# Side-chain preferences of a minibinder for a Bacteroidota nucleotidyltransferase domain

The target was a nucleotidyltransferase domain-containing protein from Bacteroidota. Its binding site centred on a helix bearing both aromatic and charged side chains, flanked by a strand and nearby loops.

Target sequence: MLTFNHSGLLVPDNKIASTIQELENEFVSKIASIKRREIFEAYVKYNEDFKKVCNLDKLHQWIDGSYVTKKINPGDIDLLTFVDNSIVSQLGSKLDDFVYPKSELLYGVDAYIIEVYPENHPNNFRYRGDVAYWLDRFTKTRRIRGNKLSKGFLEIKS

Starting minibinder sequence: MTDQEFDNMFHKLNRGYSDGTEEEVIEEIREFAKAKGIDPDWLVSLARAFLEYYRERGYPRLN

A model of the two together, with the target as the first chain:
């Protein structure tokens, strides 16, 4: 069960473990918006295509933006997908469809891929930097009337 | 460097990247390195590698 503050933002202002079923229930079924349903169906297609290209059974994602708020009609869904660096290196530009700007054009999904490096890998610092960058970005809103508000975001392993 | 010191550096770099003040943040990181007894040239080169990595990834900037 998800909890929201008076501004319609997720609480606590951190990573919140969730599921695709909970995402649909809380942000599609409970909010009267044709646009939210359309975005959700495109997100499901995005995930199916992503899994196929990467030959993965499951995806690890963070979901953010106005889609995971009480806003009635968000424009898109914002997400990150965590992928082993070896897969990203192997596929290269085959993943361009799944990253902004192409992902927005093709699916209505504002997305980036986070390359996962093991702790002992020489490029592990890139993974640490990515986690720090996106955690800071996803726990705050854009400036609204000069202020950034703290908020939570969803973590989904599907 | 401790894990917390690394995390603090990443937060500074995120700010600099996001608002276009990268060189100001680089100088903050240089002074931090001097204060902690860390090779400032090494730490600045790592910080610049992070900024270049963010640019290569096309990560959005904040206004």
């Amino acid at each position: 069960m998800l909890t929201f503050n008076h501004s319609g933002l997720l609480v606590p202002d951190n990573k919140i473990a969730s599921t695709i079923q909970e995402l649909e229930n809380e942000f599609v079924s409970k909010i009267a918006s044709i646009k939210r349903r359309e975005i959700f169906e495109a997100y499901v297609k995005y995930n199916e295509d992503f899994k196929k290209v990467c030959n993965l059974d499951k995806l690890h994602q963070w979901i953010d933006g106005s889609y995971v708020t009480k806003k009635i009609n968000p424009g898109d869904i914002d997400l990150l997908t965590f992928v082993d660096n070896s897969i990203v290196s192997q596929l290269g530009s085959k993943l361009d469809d799944f990253v902004y700007p192409k992902s927005e054009l093709l699916y209505g999904v504002d997305a980036y891929i986070i390359e996962v490096y093991p702790e002992n890998h020489p490029n592990n610092f890139r993974y640490r930097g990515d986690v720090a960058y996106w955690l800071d970005r996803f726990t705050k809103t854009r400036r609204i009337r000069g202020n950034k508000l703290s908020k939570g975001f969803l973590e989904i392993k599907s | 460097m401790t894990d917390q010191e690394f995390d603090n550096m990443f937060h500074k770099l995120n700010r600099g990247y996001s608002d276009g003040t990268e060189e100001e943040v680089i100088e903050e990181i240089r002074e931090f390195a001097k204060a902690k007894g860390i090779d400032p040239d090494w730490l600045v080169s790592l910080a610049r590698a992070f900024l270049e990595y963010y640019r290569e990834r096309g990560y959005p900037r904040l206004n």

The binder had 63 residues, so every residue numbered above 100 here belongs to the target. Binder helix 1 lay along target R128, G129, A132 and Y133, while helix 3 met the same target helix and reached strand residues I113 and E115. The binder's C-terminal loop covered Y112, Y133, W134 and R137.

All structures were predicted, and all binding outcomes were computed from them rather than measured. Each mutant was made from, and compared with, the best design so far, termed the incumbent.

## Helix 3 and the ends of the interface

The first mutant changed Y to W at position 53, where the tyrosine had rested against target R126 and D130 and hydrogen-bonded to the latter. Taken on its own, the edit appeared to favor predicted binding strongly, and the mutant became the incumbent. Tryptophan kept the hydrogen bond and lay against E115 and R126, while binder Y54 gained packing with G129. The larger ring probably covered more surface while still offering D130 a donor.

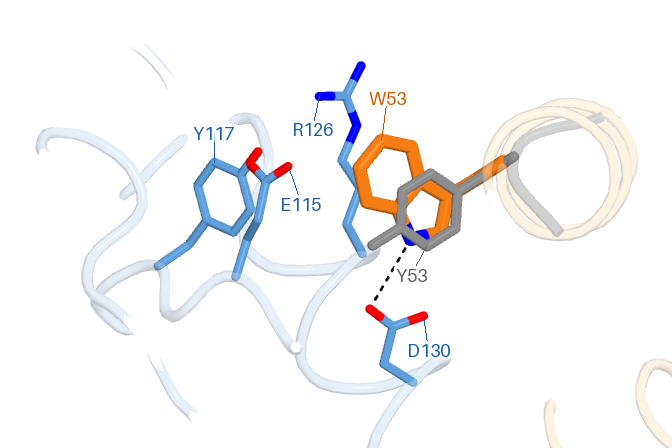
Y to W at position 53, with the old side chain gray, the new one orange, and target E115, Y117, R126 and D130 blue. Only one of the repeated predictions is pictured each time, with dashes for its possible hydrogen bonds; the text counts only contacts that most of the models share.

The next mutant combined D to L at position 3 with R to L at position 61. D3 had formed a salt bridge with target R128, whereas R61 had only grazed Y133 and R137. In the model, this variant looked like a far worse binder than the incumbent. L3 hardly reached R128, and L61 made a backbone hydrogen bond to R137. The lost charge pair or the exposure of hydrophobic side chains may have contributed, but neither edit was isolated.

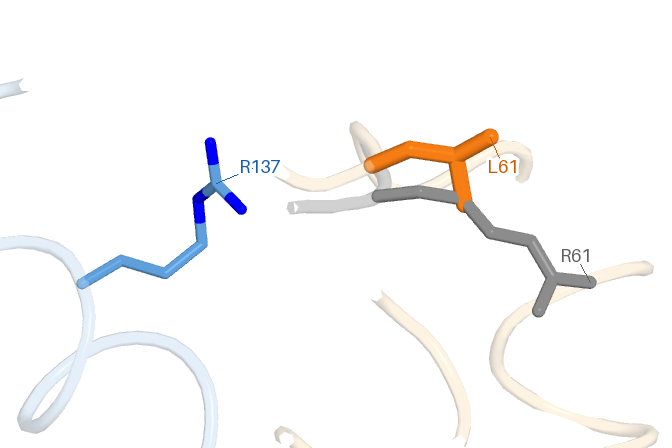
R to L at position 61, beside target R137.

W to D at position 53 was paired with R to N at position 57. W53 had contacted target E115, R126 and D130, and R57 had bonded to the I113 backbone and formed a salt bridge with E115. Together the edits sharply lowered predicted affinity. No reliable pose emerged, although a carboxylate near E115 and D130, with the neighbouring positive charge removed, would plausibly be repelled.

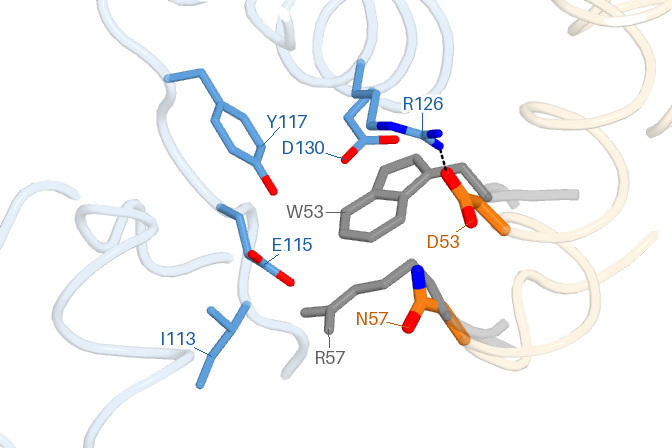
W to D at position 53 and R to N at position 57, with target I113, E115, R126 and D130.

## Polar contacts along the helix and strand

Another mutant changed N to E at position 14 and R to F at position 61. N14 had hydrogen-bonded to the target A132 backbone and leaned on Y133, while R61 had brushed Y133 and R137. The prediction was for a binder likely looser than the incumbent. E14 bonded to the Y133 backbone instead, F61 remained peripheral, and binder Y17 and Y54 lost contact with Y133 and G129, respectively. These losses may have outweighed the small gains elsewhere.

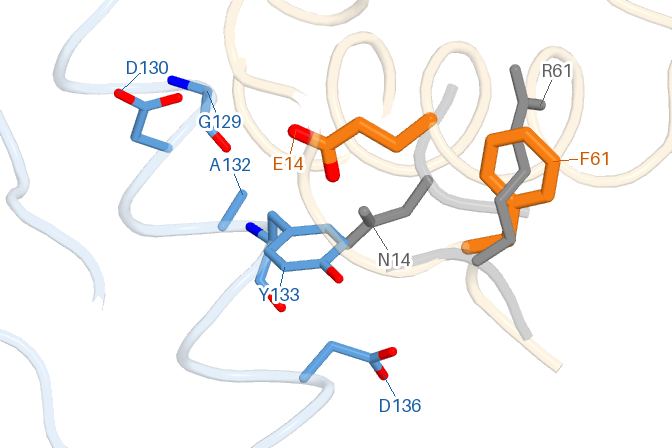
N to E at position 14 and R to F at position 61, with target G129, A132, Y133 and D136.

D to L at position 7 replaced a salt-bridge partner of target R128. The sequence containing this edit was predicted to bind more loosely. Leucine found no stable contact, although binder H11 now touched D136. An acidic side chain presumably suited the neighbouring arginine better than a hydrocarbon did.

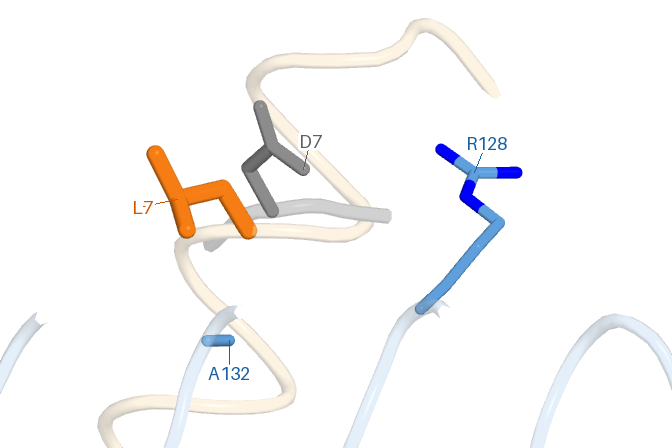
D to L at position 7, near target R128 and A132.

R to Y at position 57 replaced the arginine linking helix 3 to target I113 and E115. This variant was expected to show much weaker binding than the incumbent. It could not be placed on the target with confidence. As with asparagine, the likely deficit was a long, positively charged side chain able to engage both a carboxylate and the backbone.

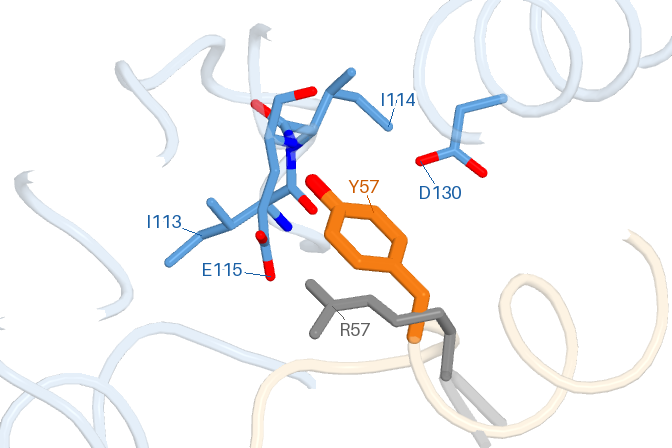
R to Y at position 57, laid onto the earlier design's pose, with target I113, I114, E115 and D130.

## Aromatic packing against the target helix

F to Y at position 50 came with P to R at position 60. F50 had rested on target F125, while P60 had contacted Y112, W134 and R137 and made a backbone hydrogen bond with Y133. Taken together, the edits appeared neutral for predicted binding, and the incumbent was retained. Y50 added packing and a backbone bond at G129, where binder Y54 lost both, and R60 sat near the like-charged R137. Binder R15 gained a salt bridge with D136, so gains and losses may have cancelled.

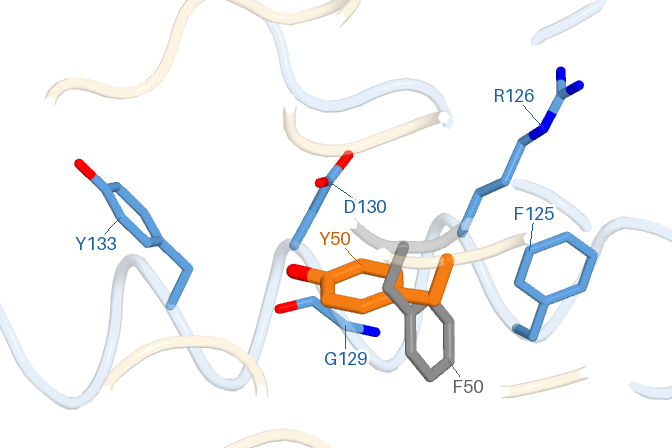
F to Y at position 50, among target F125, R126, G129, D130 and Y133.

The following mutant changed F to R at position 10 and Y to F at position 54. F10 had covered target R128, G129 and A132, and Y54 had touched G129 and Y133 while bonding to the G129 backbone. The modelled variant looked like a worse binder than the incumbent. R10 retained only A132, F54 kept its packing without the hydrogen bond, and binder D3 lost its salt bridge. A positive charge near R128 was a plausible liability, though the two edits could not be separated.

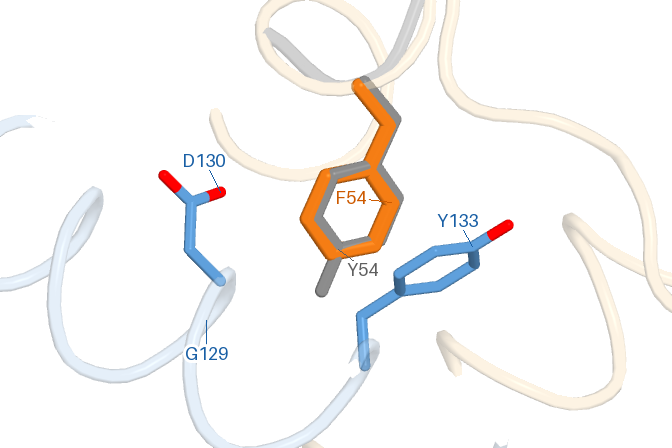
Y to F at position 54, with target G129, D130 and Y133.

W to S at position 53 replaced the ring that lay on target E115 and R126 and bonded to D130. This edit greatly lowered computed affinity. Serine scarcely reached R126, and binder R57 exchanged its I113 bond for a salt bridge with D130, close to the positive R126. Tryptophan therefore seemed both to fill this space and to help position R57.

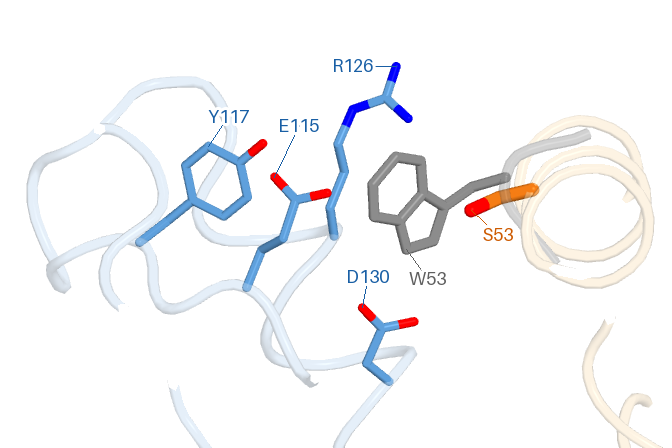
W to S at position 53, with target E115, Y117, R126 and D130.

F to W at position 6 altered a residue lying against target R128. The sequence containing it was predicted to bind more tightly and became the incumbent. W6 also lay against R128, while the D3 salt bridge and the packing of binder N14 on Y133 disappeared. The contacts did not explain the gain, although a broader, electron-rich ring may interact better with arginine.

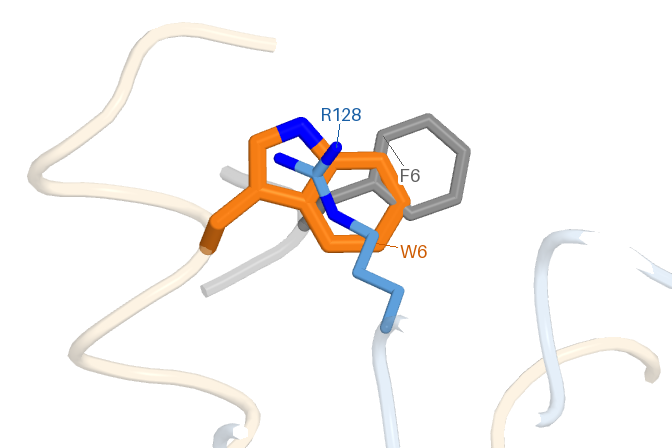
F to W at position 6, beside target R128.

## The C-terminal loop and its neighbouring helices

F to L at position 10 was combined with Y to H at position 59. F10 had covered target R128, G129 and A132, while Y59 had nestled among Y112, D130, Y133 and W134, hydrogen-bonding to D130. Jointly, the edits appeared to disfavor predicted binding strongly. No dependable pose was obtained, so reduced packing by the smaller side chains remained a conjecture.

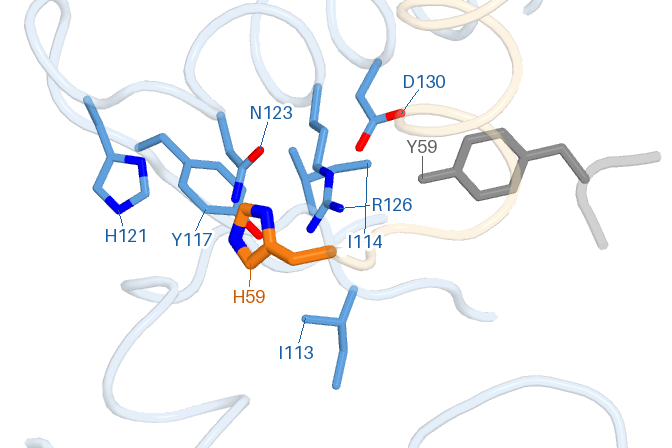
Y to H at position 59, laid onto the earlier design's pose, with target residues including I113, I114, R126 and D130.

H to V at position 11 changed a residue with no persistent target contact in the incumbent. The variant looked like a far worse binder in the prediction. Valine likewise made no lasting contact, and binder N14 traded its A132 backbone bond for packing on Y133. These changes hardly explained so large an effect, though β-branched valine may have been unfavorable within helix 1.

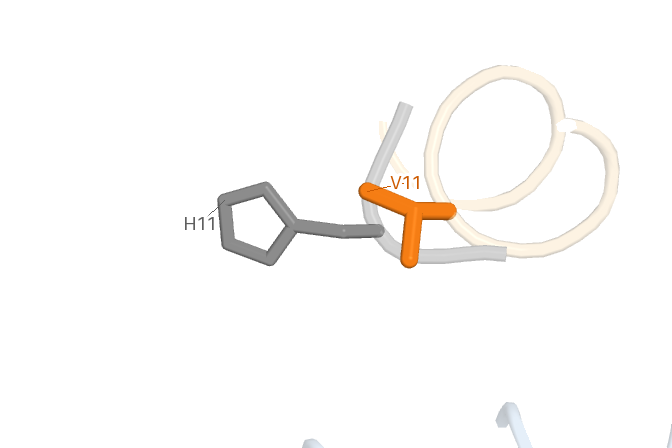
H to V at position 11, with no target residue near enough to be drawn.

Y to W at position 59 enlarged the ring that contacted target Y112, D130, Y133 and W134. The edit markedly lowered predicted affinity. Yet tryptophan kept all those contacts, including the D130 hydrogen bond, and added I114. Binder N14 and R61 lost their hydrogen bonds with A132 and R137, although L62 gained one with R137. The extra bulk may have strained the surrounding fit, but the contacts gave no clear explanation.

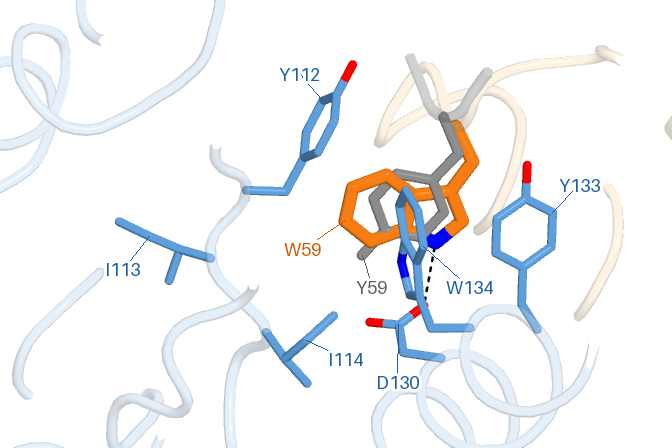
Y to W at position 59, among target Y112, I114, D130, Y133 and W134.

W to F at position 53 accompanied P to F at position 60. W53 had engaged target E115, R126 and D130, and P60 had met Y112, Y133, W134 and R137. The computed outcome was a binder likely much looser than the incumbent. Its placement was uncertain. Phenylalanine cannot donate a side-chain hydrogen bond to D130, and removing proline may also have made the loop more flexible.

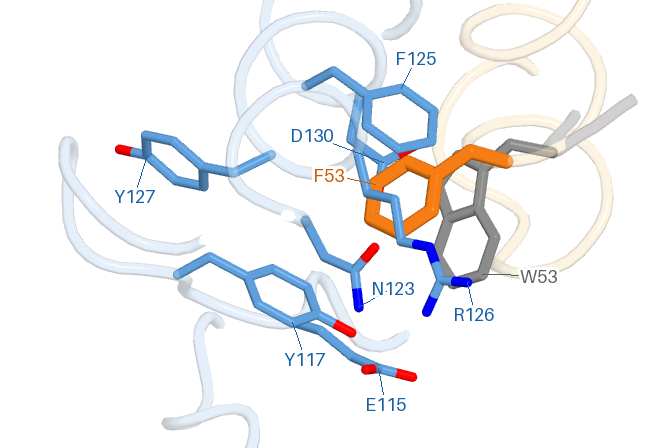
W to F at position 53, laid onto the earlier design's pose, with target residues including E115, Y117, R126 and D130.

L to T at position 46 was tested with Y to K at position 59. L46 had only skimmed target F125, whereas Y59 had bonded to D130 amid Y112, Y133 and W134. The resulting sequence was predicted to bind far more loosely. T46 rested on F125, and K59 formed a salt bridge with D130 but gave up the aromatic contacts. Charge pairing apparently could not replace that packing, although a cost from threonine was not excluded.

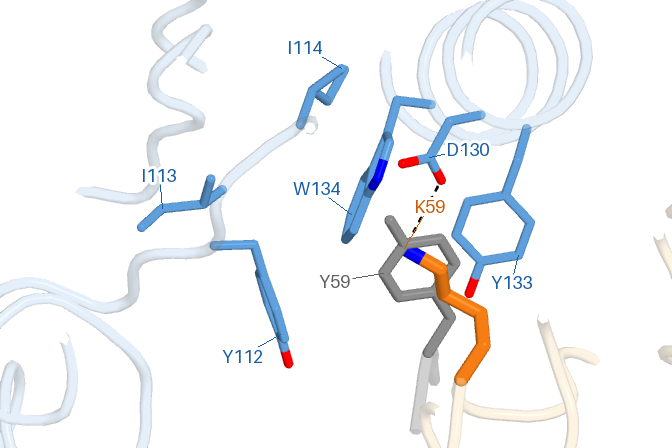
Y to K at position 59, with target Y112, D130, Y133 and W134.

## Around target G129 and Y133

Y to R at position 54 was joined by R to S at position 61. Y54 had contacted target G129 and Y133 and bonded to the G129 backbone, while R61 had made a backbone hydrogen bond with R137. This variant was expected to show stronger binding, and it became the incumbent. R54 lay against Y133 and S61 preserved the backbone bond. Helix 1 gained salt bridges from D3 and D7 to R128 and contact between F10 and F125, while losing some contacts with A132 and Y133. That adjustment may have helped, but neither edit could be credited alone.

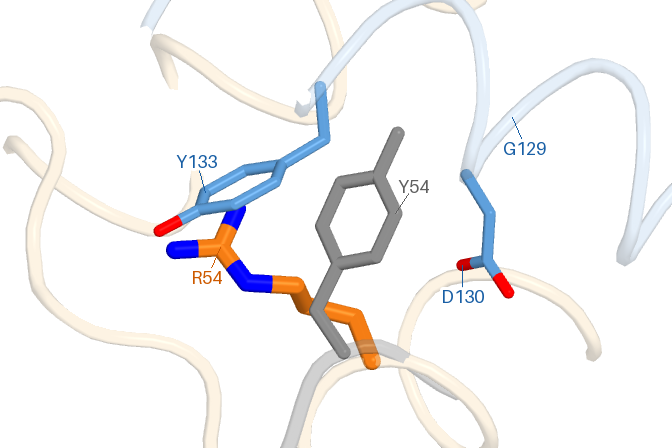
Y to R at position 54, with target G129, D130 and Y133.

F to Y at position 50 was then made alone, adding a hydroxyl to the ring resting on target F125 and G129. By itself, the edit appeared to disfavor predicted binding. Y50 extended to R126 and D130 and hydrogen-bonded with G129 and D130, but binder D7, H11 and N14 lost their polar links to R128, D136 and G129. As in the earlier Y50 mutant, accommodating the hydroxyl seemed to cost contacts elsewhere.

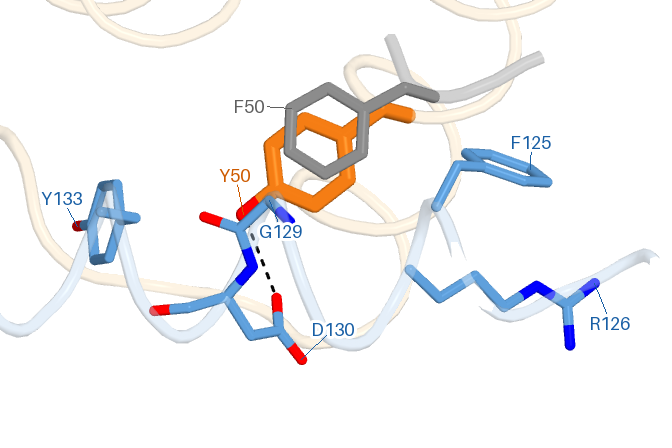
F to Y at position 50, with target F125, R126, G129, D130 and Y133.

N to Y at position 14 was combined with Y to K at position 59. N14 had bonded to the target G129 backbone and touched Y133, and Y59 had occupied its aromatic niche beside D130. The modelled variant looked like a far worse binder than the incumbent. The pose shifted, with Y14 contacting G129 and Y133 and bonding to D130, while K59 merely brushed Y133. Binder D7, H11 and R15 lost polar contacts. Removal of Y59 was again a plausible cause, though Y14 may have contributed.

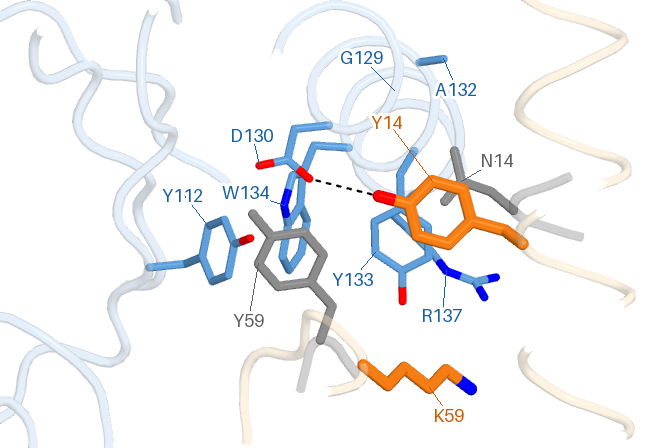
N to Y at position 14 and Y to K at position 59, with target Y112, G129, D130, Y133 and W134.

## The interface as a whole

The best design carried F to W at position 6, Y to W at position 53, Y to R at position 54 and R to S at position 61. Its interface was modelled with confidence, and its predicted binding was far better than that of the start.

Final sequence: MTDQEWDNMFHKLNRGYSDGTEEEVIEEIREFAKAKGIDPDWLVSLARAFLEWRRERGYPSLN

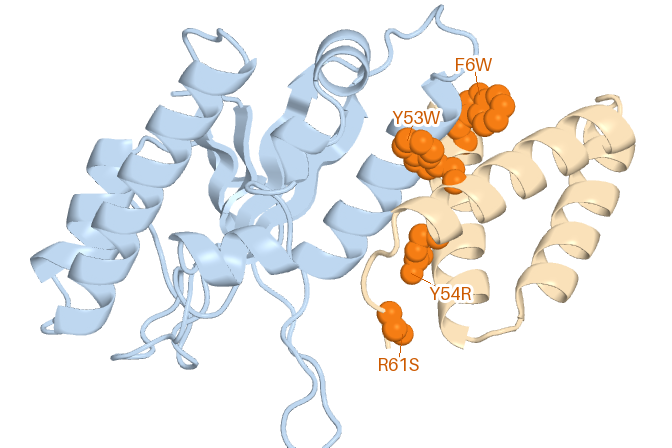
The final complex, with the target pale blue, the binder pale orange and side chains differing from the start as orange spheres.

The predictions favored two aromatic hydrogen-bond donors around target D130, each of a particular size: tryptophan at binder position 53 and tyrosine at 59. Arginine at 57 tied helix 3 to target I113 and E115. Target R128 was best served by tryptophan at 6 and aspartate at 7, with less direct support for aspartate at 3 and phenylalanine at 10. Phenylalanine suited position 50 against F125, proline at 60 supplied loop packing, and arginine at 54 with serine at 61 was favored as a pair.

The predictions argued against a small side chain at 53, loss of arginine at 57, leucine at 7, valine at 11 and every tested replacement of Y59. Acidic or donor-free side chains at 53 also fared poorly, though only in combined edits. Extra contacts were no guarantee of better predicted binding, since tryptophan at 59 and tyrosine at 50 each touched more of the target yet ranked lower as single edits.